# Substitutions in a nanobody against a putative secreted protein from Actinophytocola

The target is a putative secreted protein from Actinophytocola: MTLALPENPATGFRWRLTSPLAVVSDEYFPSGTAPGGAGERVFVLLVAAAGRHEVLAELTRPWESTVKDVRTFVVDAS

Our starting nanobody, numbered sequentially along its chain, is: QVQLQESGGGLVQPGGSLRLSCAASGTISSGNTLGWYRQAPGKERELVASITSSGVSLYAESVEGRFTISRDNVKNTLYLQMNSLKPEDTAMYYCRDMNTHSWGQGTQVTVSS

Folding the sequences together gives this model.
């Protein structure tokens, strides 16, 4: 399962997941837009168990306690 | 090359429903994850829902229980059933192949009383 979230590394903010599913890939892909433009952080999640799984994504800087953005996703594996 | 074309947008009252479709043409891997994104004026494009080729789905919490993503792997067609629509769902909706990073042109959904 792929989860792609907008990210601008020039700001120092990075997405951090709290996930019951194992994160098997975490890569940044730049956009084709102007310098300083946002690209995407792409996570690949391993879905090994059926059911409903909640994934929390927080946009943070490692040196700050501030959370700039919070997104919650529900993975449904029947 | 994959070409993606959305349809099914329109103007609808709060509480109403719309069904979006996305037709994929060209070469597409049967293993690719497909998704719906939306972008409201003045906001960043956000992931609404995605679905794997095996049928595992992901939803933004804000739409979970109201929207249903589905796909037809034979026709390479992606769907989004949108129920109980709210004004905050107003956005341009984009179909995406999450593996190739290909985007559709978008279809407008407007929810207004």
């Amino acid at each position: 399962m792929t989860l792609a979230l907008p990210e601008n590394p020039a700001t120092g903010f990075r997405w951090r997941l709290t996930s019951p599913l194992a994160v098997v890939s975490d890569e940044y892909f730049p956009s084709g837009t102007a310098p300083g433009g946002a690209g995407e952080r792409v996570f690949v999640l391993l879905v090994a168990a059926a059911g409903r799984h909640e994934v929390l994504a927080e946009l943070t800087r490692p040196w700050e306690s501030t959370v700039k953005d919070v997104r919650t996703f529900v993975v449904d594996a029947s | 090359q994959v070409q993606l074309q959305e349809s099914g947008g329109g103007l609808v009252q709060p509480g109403g429903s719309l069904r979006l479709s996305c037709a994929a043409s060209g070469t597409i891997s049967s293993g690719n994850t497909l998704g719906w994104y939306r972008q409201a004026p003045g906001k960043e494009r956000e992931l609404v829902a995605s679905i794997t080729s095996s049928g595992v789905s992901l939803y933004a919490e804000s739409v979970e229980g109201r929207f249903t993503i589905s796909r037809d792997n034979v026709k390479n067609t992606l769907y989004l059933q949108m129920n109980s629509l709210k004004p905050e769902d107003t956005a341009m909706y984009y179909c995406r192949d999450m593996n190739t990073h290909s985007w559709g042109q978008g279809t407008q959904v407007t929810v207004s009383s």

Every structure and binding outcome here is a computed prediction; nothing has been measured.

## Trial 1: His101Arg

We begin in the binder's CDR3 with His101Arg, and the result is a predicted gain. Histidine has no steady partner on the target, whereas arginine lies against the target's Phe29. Its longer reach and flat, charged tip suit an aromatic ring, which plausibly explains the benefit. This variant becomes the current lead.

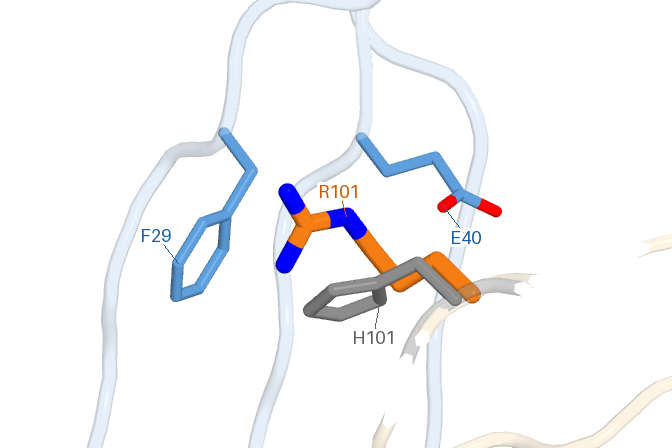
His101Arg, with the old side chain in gray, the new one in orange, and target residues Phe29 and Glu40 in blue. Each close-up shows one of several predicted models, with close polar atoms joined by dashes; a bond that most other predictions lack is treated as absent in the text.

## Trial 2: Leu58Ser and Arg96Gly

Next come Leu58Ser in CDR2 and Arg96Gly in CDR3, which bring a large predicted loss. In the current lead, Leu58 rests on the target's Met1, Phe73 and Val75, and Arg96 forms a salt bridge with target Glu40. The variant cannot be placed on the target with confidence. Removing either side chain could be responsible, and we keep both.

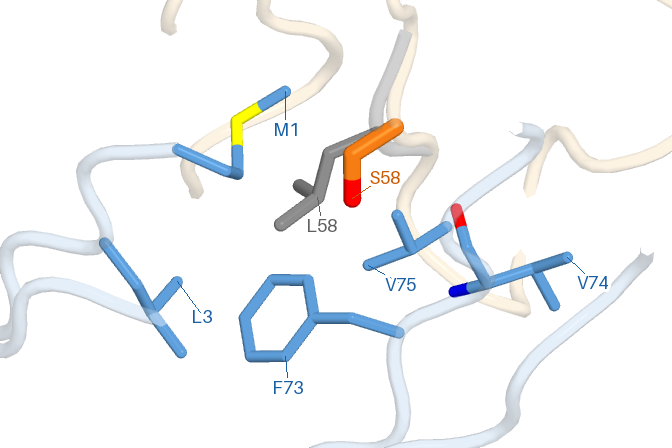
Leu58Ser, laid onto the earlier design's pose, near target Met1, Phe73 and Val75.

## Trial 3: Leu58Val and Arg101Trp

With Leu58Val and Arg101Trp, the nanobody is far less likely to bind, by the model. No reliable complex emerges. Valine may fall short of the hydrophobic patch that leucine reaches, or tryptophan may be too bulky beside target Phe29. We cannot separate the two, and the current lead stands.

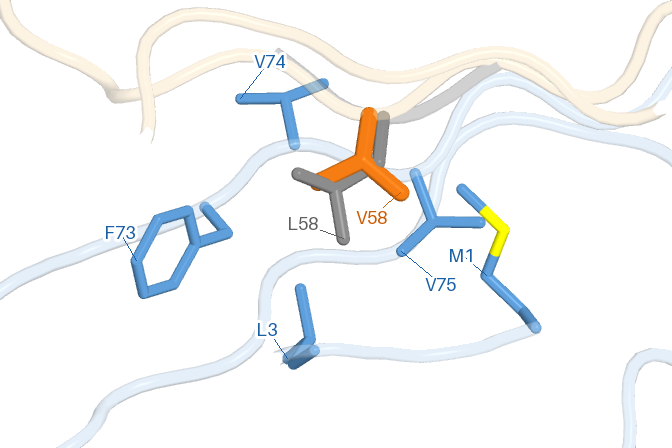
Leu58Val, with target Met1, Leu3, Phe73 and Val75.

## Trial 4: Tyr59Trp

Tyr59Trp, in CDR2, leaves predicted binding about the same. Both residues hydrogen-bond to target Val74 backbone to backbone, an interaction that needs no particular side chain. Tryptophan adds contact with target Val74 and Asp76, and binder Glu44 meets target Pro6, but binder Glu64 comes away from Val74. These changes may offset one another, and tyrosine stays.

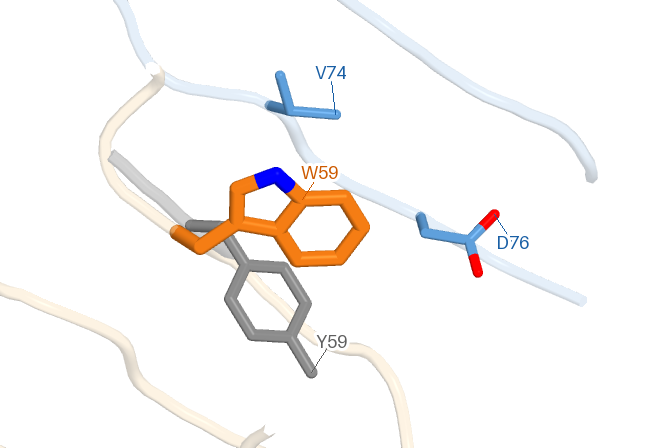
Tyr59Trp beside target Val74 and Asp76.

## Trial 5: Ser57Arg and Leu58Tyr

Changing two CDR2 neighbors, Ser57Arg and Leu58Tyr, gives a large predicted loss. Ser57 ordinarily pairs its backbone with that of target Asp76, next to the hydrophobic contacts of Leu58, but this variant has no dependable binding geometry. A large ring with a polar tip might fit the leucine site poorly, although the pair leaves that unproven. Neither is kept.

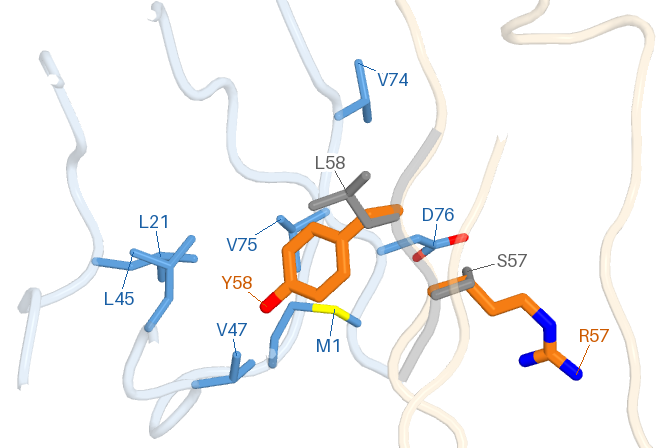
Leu58Tyr and Ser57Arg, overlaid on the earlier pose, with target Met1, Val47, Val75 and Asp76.

## Trial 6: Thr52Met and Val56His

Thr52Met and Val56His, both in CDR2, make binding much less likely in the model. In the current lead, both positions touch target Met1, and Val56 also reaches target Val47 and Ala77. The variant's placement is uncertain, so crowding by two larger side chains is only a possible explanation. We set the pair aside.

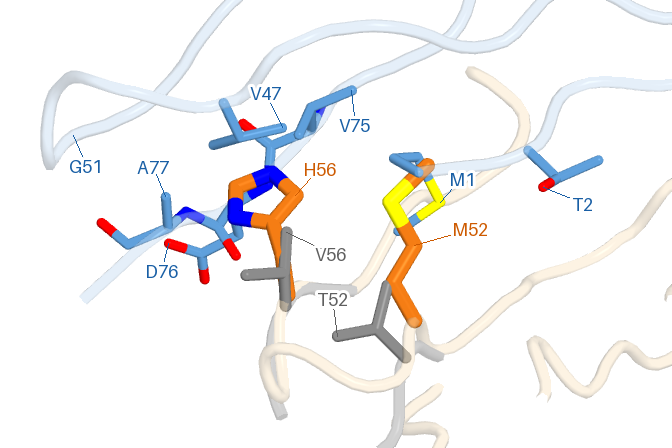
Val56His and Thr52Met, superimposed on the earlier pose, near target Met1, Val47 and Ala77.

## Trial 7: Val56Ile and Arg96His

Now we combine Val56Ile with Arg96His and get a predicted gain. Isoleucine keeps valine's target partners, Met1, Val47 and Ala77, while offering a little more hydrophobic surface. Histidine replaces the salt bridge to target Glu40 with a hydrogen bond and close packing.

Elsewhere, binder Thr33 settles against target Thr2, and binder Arg45 hydrogen-bonds to the backbone of target Pro35 and Ala38. This trial alone cannot divide the credit, and both substitutions enter the current lead.

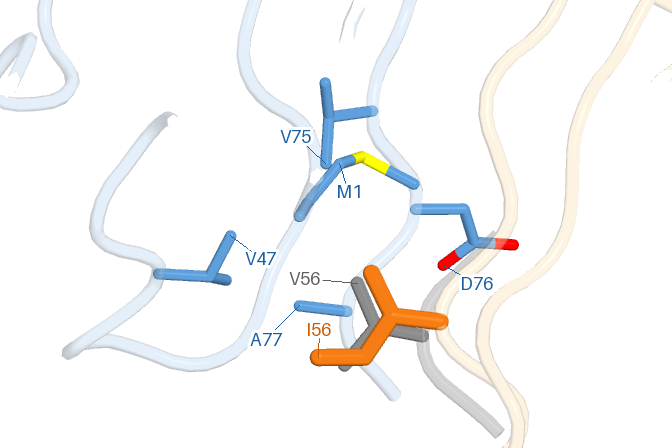
Val56Ile among target Met1, Val47 and Ala77.

## Trial 8: Thr33Asp and Ser57Lys

Thr33Asp in CDR1 and Ser57Lys in CDR2 make the design more likely to bind, by the model. Aspartate stays against target Thr2 and adds hydrogen bonds to its backbone and side chain. Lysine preserves the backbone bond to target Asp76; its positive charge may suit that acidic neighbor, though no salt bridge appears.

Binder Tyr37 also gains contact with target Pro6, while binder Arg45 loses its bonds to the target backbone. We carry both substitutions forward.

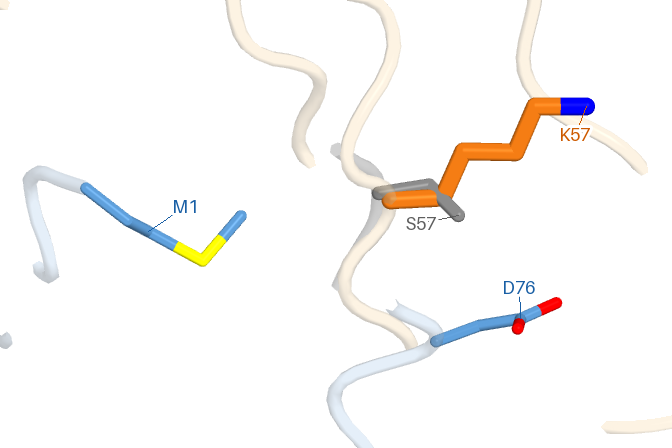
Ser57Lys, with target Met1 and Asp76.

## Trial 9: Asp33Thr

Asp33Thr restores the original CDR1 residue, and the prediction is essentially unchanged. Threonine only grazes target Thr2, so the aspartate's hydrogen bonds disappear at little apparent cost. That suggests Lys57 contributes more to the preceding gain than its contacts would lead us to expect. The current lead retains Asp33.

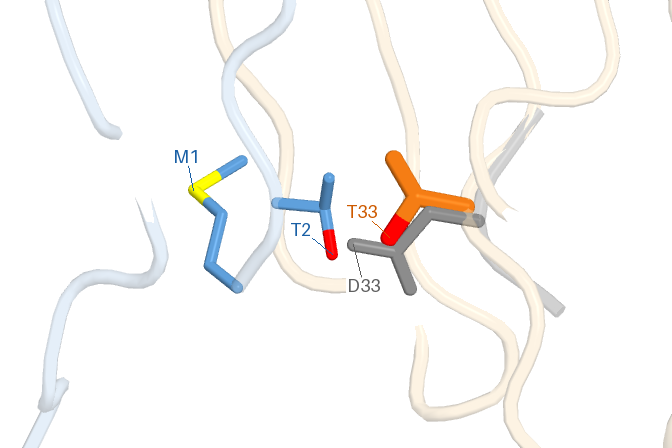
Asp33Thr beside target Met1 and Thr2.

## Trial 10: Asp33Leu and Lys57His

Pairing Asp33Leu with Lys57His produces a large predicted loss, and the model finds no convincing arrangement of the two proteins. Leucine's side chain cannot hydrogen-bond to target Thr2, and histidine gives up most of the positive charge near target Asp76. Since the Thr2 bonds seem dispensable, leucine's shape or the loss of lysine is the likelier cause. We take neither substitution.

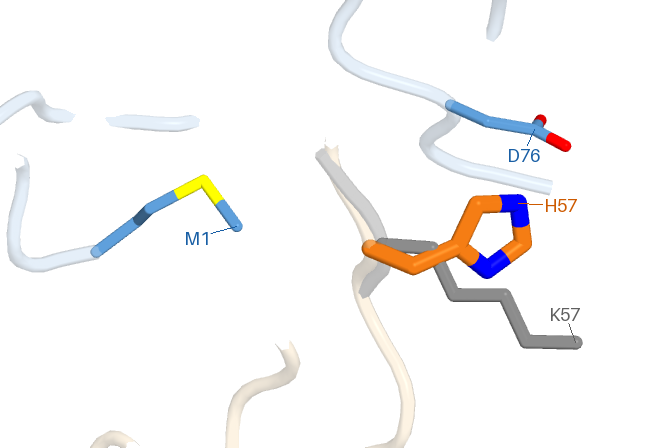
Lys57His, placed on the earlier design's pose, with target Met1 and Asp76.

## Trial 11: Asp33Thr and His96Arg

Two reversions together, Asp33Thr and His96Arg, give a predicted loss. Threonine again makes only glancing contact with target Thr2, and arginine recovers its salt bridge to target Glu40. Meanwhile, the binder's framework loses the contacts of Tyr37 with target Pro6 and Leu47 with target Leu5, along with Glu46's salt bridge to target Arg71.

Because Asp33Thr alone is neutral, the comparison points to position 96. The more compact histidine may let the framework sit closer, and it stays in the current lead, as does Asp33.

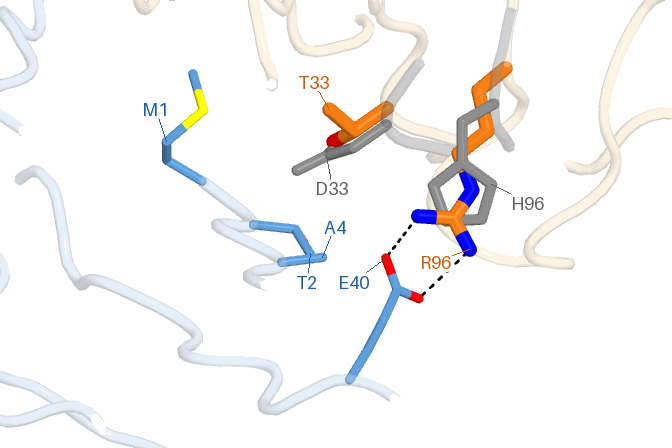
His96Arg and Asp33Thr, with target Thr2, Ala4 and Glu40.

## Trial 12: Asp33Phe

Asp33Phe on its own makes the nanobody less likely to bind, by the model. The ring lies against target Met1 and Thr2, without aspartate's hydrogen bonds. Binder Leu58 picks up target Leu3, but binder Met98 loses it, and binder Ile56 leaves target Ala77. As threonine is tolerated here, bulk that disturbs neighboring contacts is a reasonable explanation. Aspartate remains.

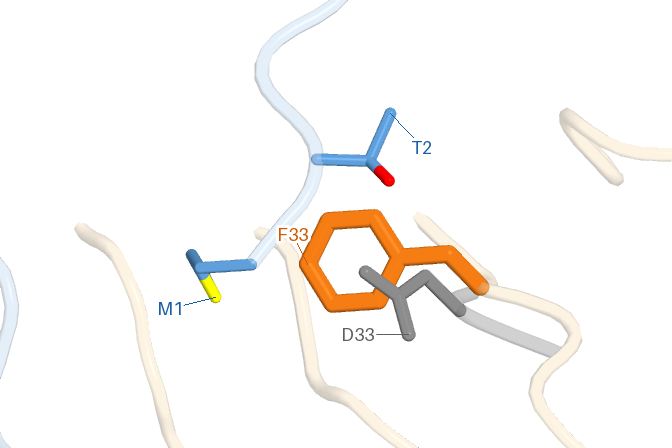
Asp33Phe next to target Met1 and Thr2.

## Trial 13: Ile56Glu and Leu58Pro

For Ile56Glu with Leu58Pro, the predicted loss is large, and there is no trustworthy complex to inspect. Glutamate puts a charge where isoleucine meets the target's nonpolar Met1, Val47 and Ala77. Proline may distort the stretch of CDR2 whose backbone pairs with target Val74 and Asp76. Either could be damaging, and the current lead is unchanged.

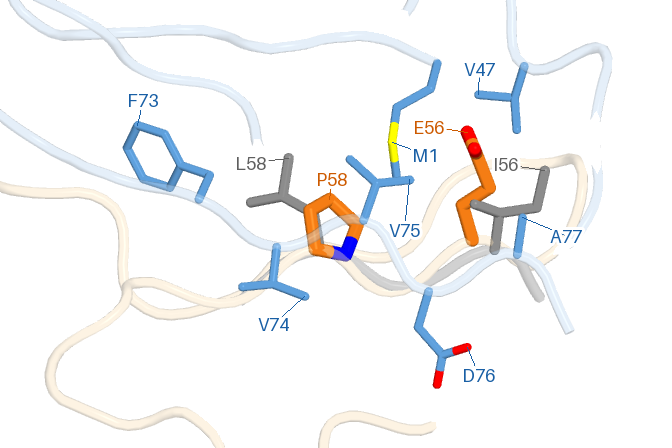
Ile56Glu and Leu58Pro, mapped onto the earlier pose, with target Met1, Val47, Phe73, Val75 and Ala77.

## Trial 14: Leu58Thr and Arg101Leu

With Leu58Thr and Arg101Leu, the design is about as likely to bind as the current lead, by the model. Threonine holds on to target Phe73 and Val75, although both it and binder Ile56 lose target Met1. Leu101 touches target Phe29 and also reaches Val42, which may compensate.

So position 58 can accept a smaller residue in this setting, a reason for caution about blaming valine alone in trial 3. Neither substitution is adopted.

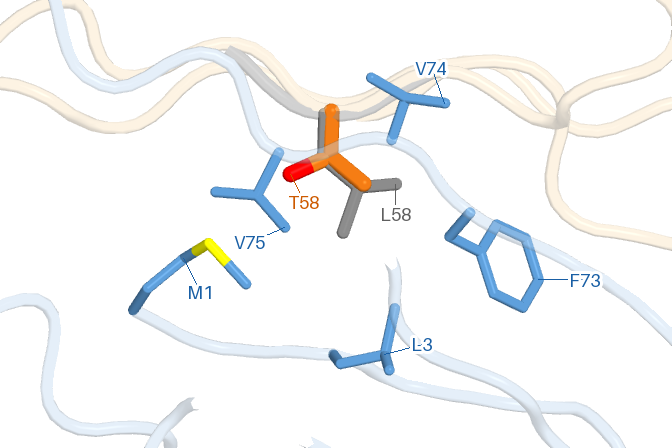
Leu58Thr, with target Met1, Phe73 and Val75.

## Trial 15: Ser50Thr and Leu58Phe

Ser50Thr and Leu58Phe, both in CDR2, lead to a large predicted loss. Serine only brushes target Met1 and Thr2, while threonine sits against Met1. Phenylalanine keeps target Met1 and Val75 but exchanges Phe73 for Leu3. Binder Ile56 loses target Ala77, and binder Met98 loses target Leu3. Added bulk may shift the fit, though these modest changes do not fully explain so large a drop. We discard the pair.

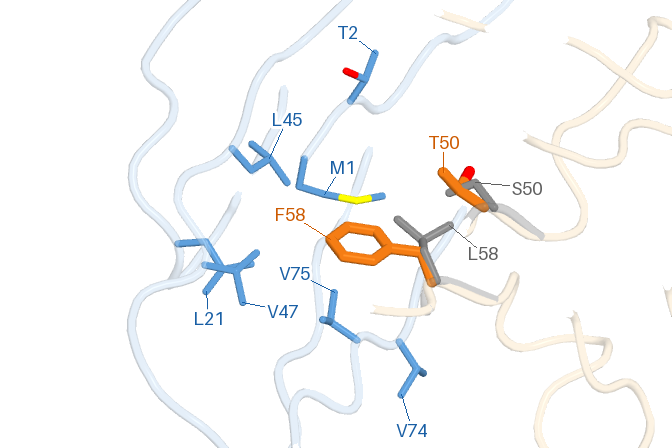
Leu58Phe and Ser50Thr near target Met1, Thr2, Val47 and Val75.

## Trial 16: Ser50Arg

Ser50Arg alone comes out as a predicted loss. Arginine turns serine's faint contact into a hydrogen bond with the backbone of target Thr2, and binder Arg45 engages target Pro35 and Ala38. However, binder His96 loses its hydrogen bond to target Glu40, and binder Asp33 and Tyr37 no longer rest on target Thr2 and Pro6, respectively. The long side chain seems to disrupt more than it adds, so serine stays.

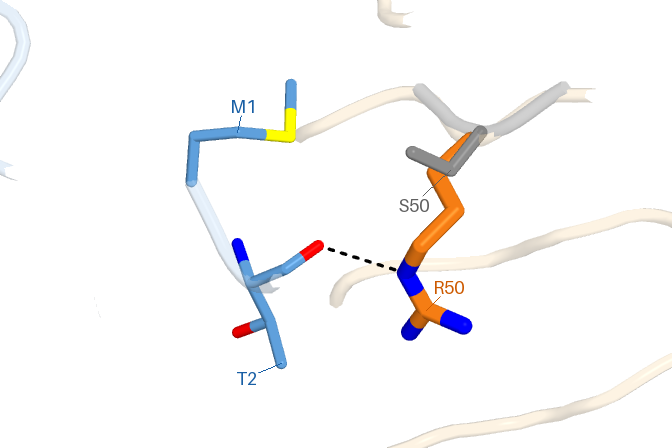
Ser50Arg beside target Met1 and Thr2.

## Trial 17: Lys57Arg and Met98Phe

Lys57Arg in CDR2 and Met98Phe in CDR3 make no clear difference to predicted binding. Arginine preserves the positive charge and the backbone bond to target Asp76. Phenylalanine retains methionine's contacts with target Thr2 and Ala4 but misses Leu3.

Binder Gln39 and Arg45 gain bonds to the target backbone, while binder Asp33, Tyr37 and Leu47 each lose some packing. It looks like an even exchange, and we stay with the current lead.

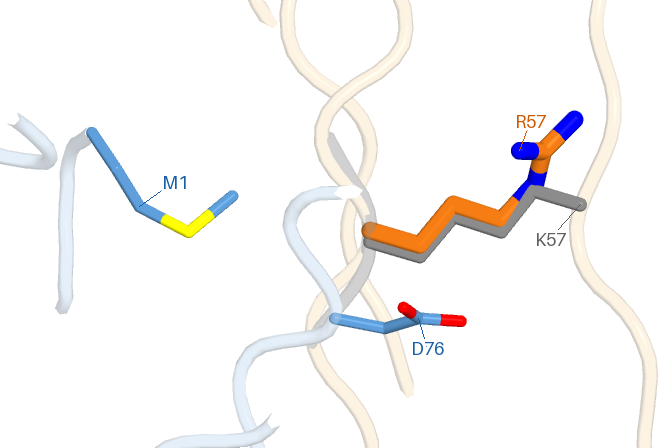
Lys57Arg, with target Met1 and Asp76.

## Trial 18: Asp33Glu and Tyr59Glu

Asp33Glu together with Tyr59Glu lowers the modelled likelihood of binding. Glu33 keeps the hydrogen bonds to target Thr2 and adds contact with Met1, and Glu59 keeps the backbone bond to target Val74. Binder Gln39 and Arg45 gain bonds to the target backbone, but binder Tyr37, Leu47 and Ile56 lose target Pro6, Leu5 and Ala77, respectively.

Lost packing, or added negative charge near target Asp76, may matter, though the contacts do not settle the cause. Neither substitution is retained.

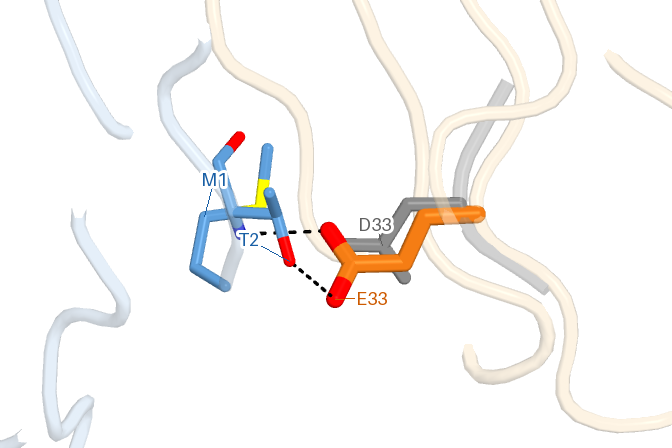
Asp33Glu next to target Met1 and Thr2.

## The design with Thr33Asp, Val56Ile, Ser57Lys, Arg96His and His101Arg

The best design overall is the one from trial 8. By the model, it is far more likely to bind than the starting nanobody, and its interface is predicted with confidence.

Its sequence is: QVQLQESGGGLVQPGGSLRLSCAASGTISSGNDLGWYRQAPGKERELVASITSSGIKLYAESVEGRFTISRDNVKNTLYLQMNSLKPEDTAMYYCHDMNTRSWGQGTQVTVSS

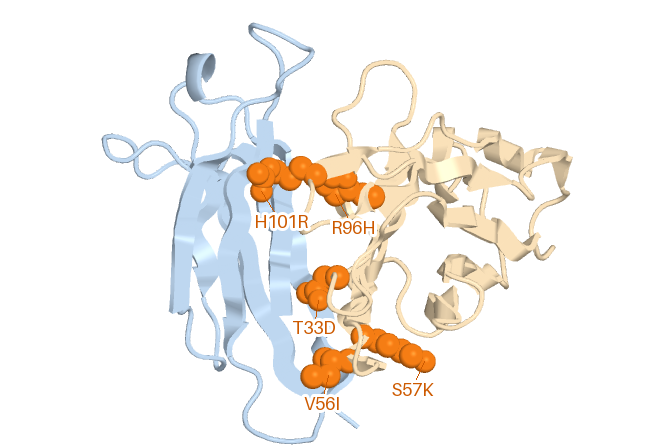
The whole final complex, with the target in pale blue, the binder in pale orange, and side chains that differ from the start as orange spheres.

So what does this target want from a binder? The predictions favor a backbone at binder positions 57, 59 and 61 that pairs with the target strand at Asp76, Val74 and Thr72. Beside it, they favor medium-sized hydrophobic side chains, Ile56 and Leu58, over the target's Met1, Val47, Phe73, Val75 and Ala77. The binder's framework takes part too: Tyr37 and Leu47 meet the target's first strand, and Glu46 and Glu64 form salt bridges with target Arg71 and Arg52, although no trial substitutes these residues.

Around that center, the predictions favor a positive side chain at binder position 57, histidine at 96 facing target Glu40, and a residue at 101 that reaches target Phe29, as arginine and leucine do. Position 33 does best when small and polar, with aspartate and threonine about equal.

They disfavor bulk at binder positions 33 and 50, even when it creates a new contact. Aromatic residues or proline at 58, and histidine or glutamate at 56, also look risky, with the caution that each appears only alongside a second substitution.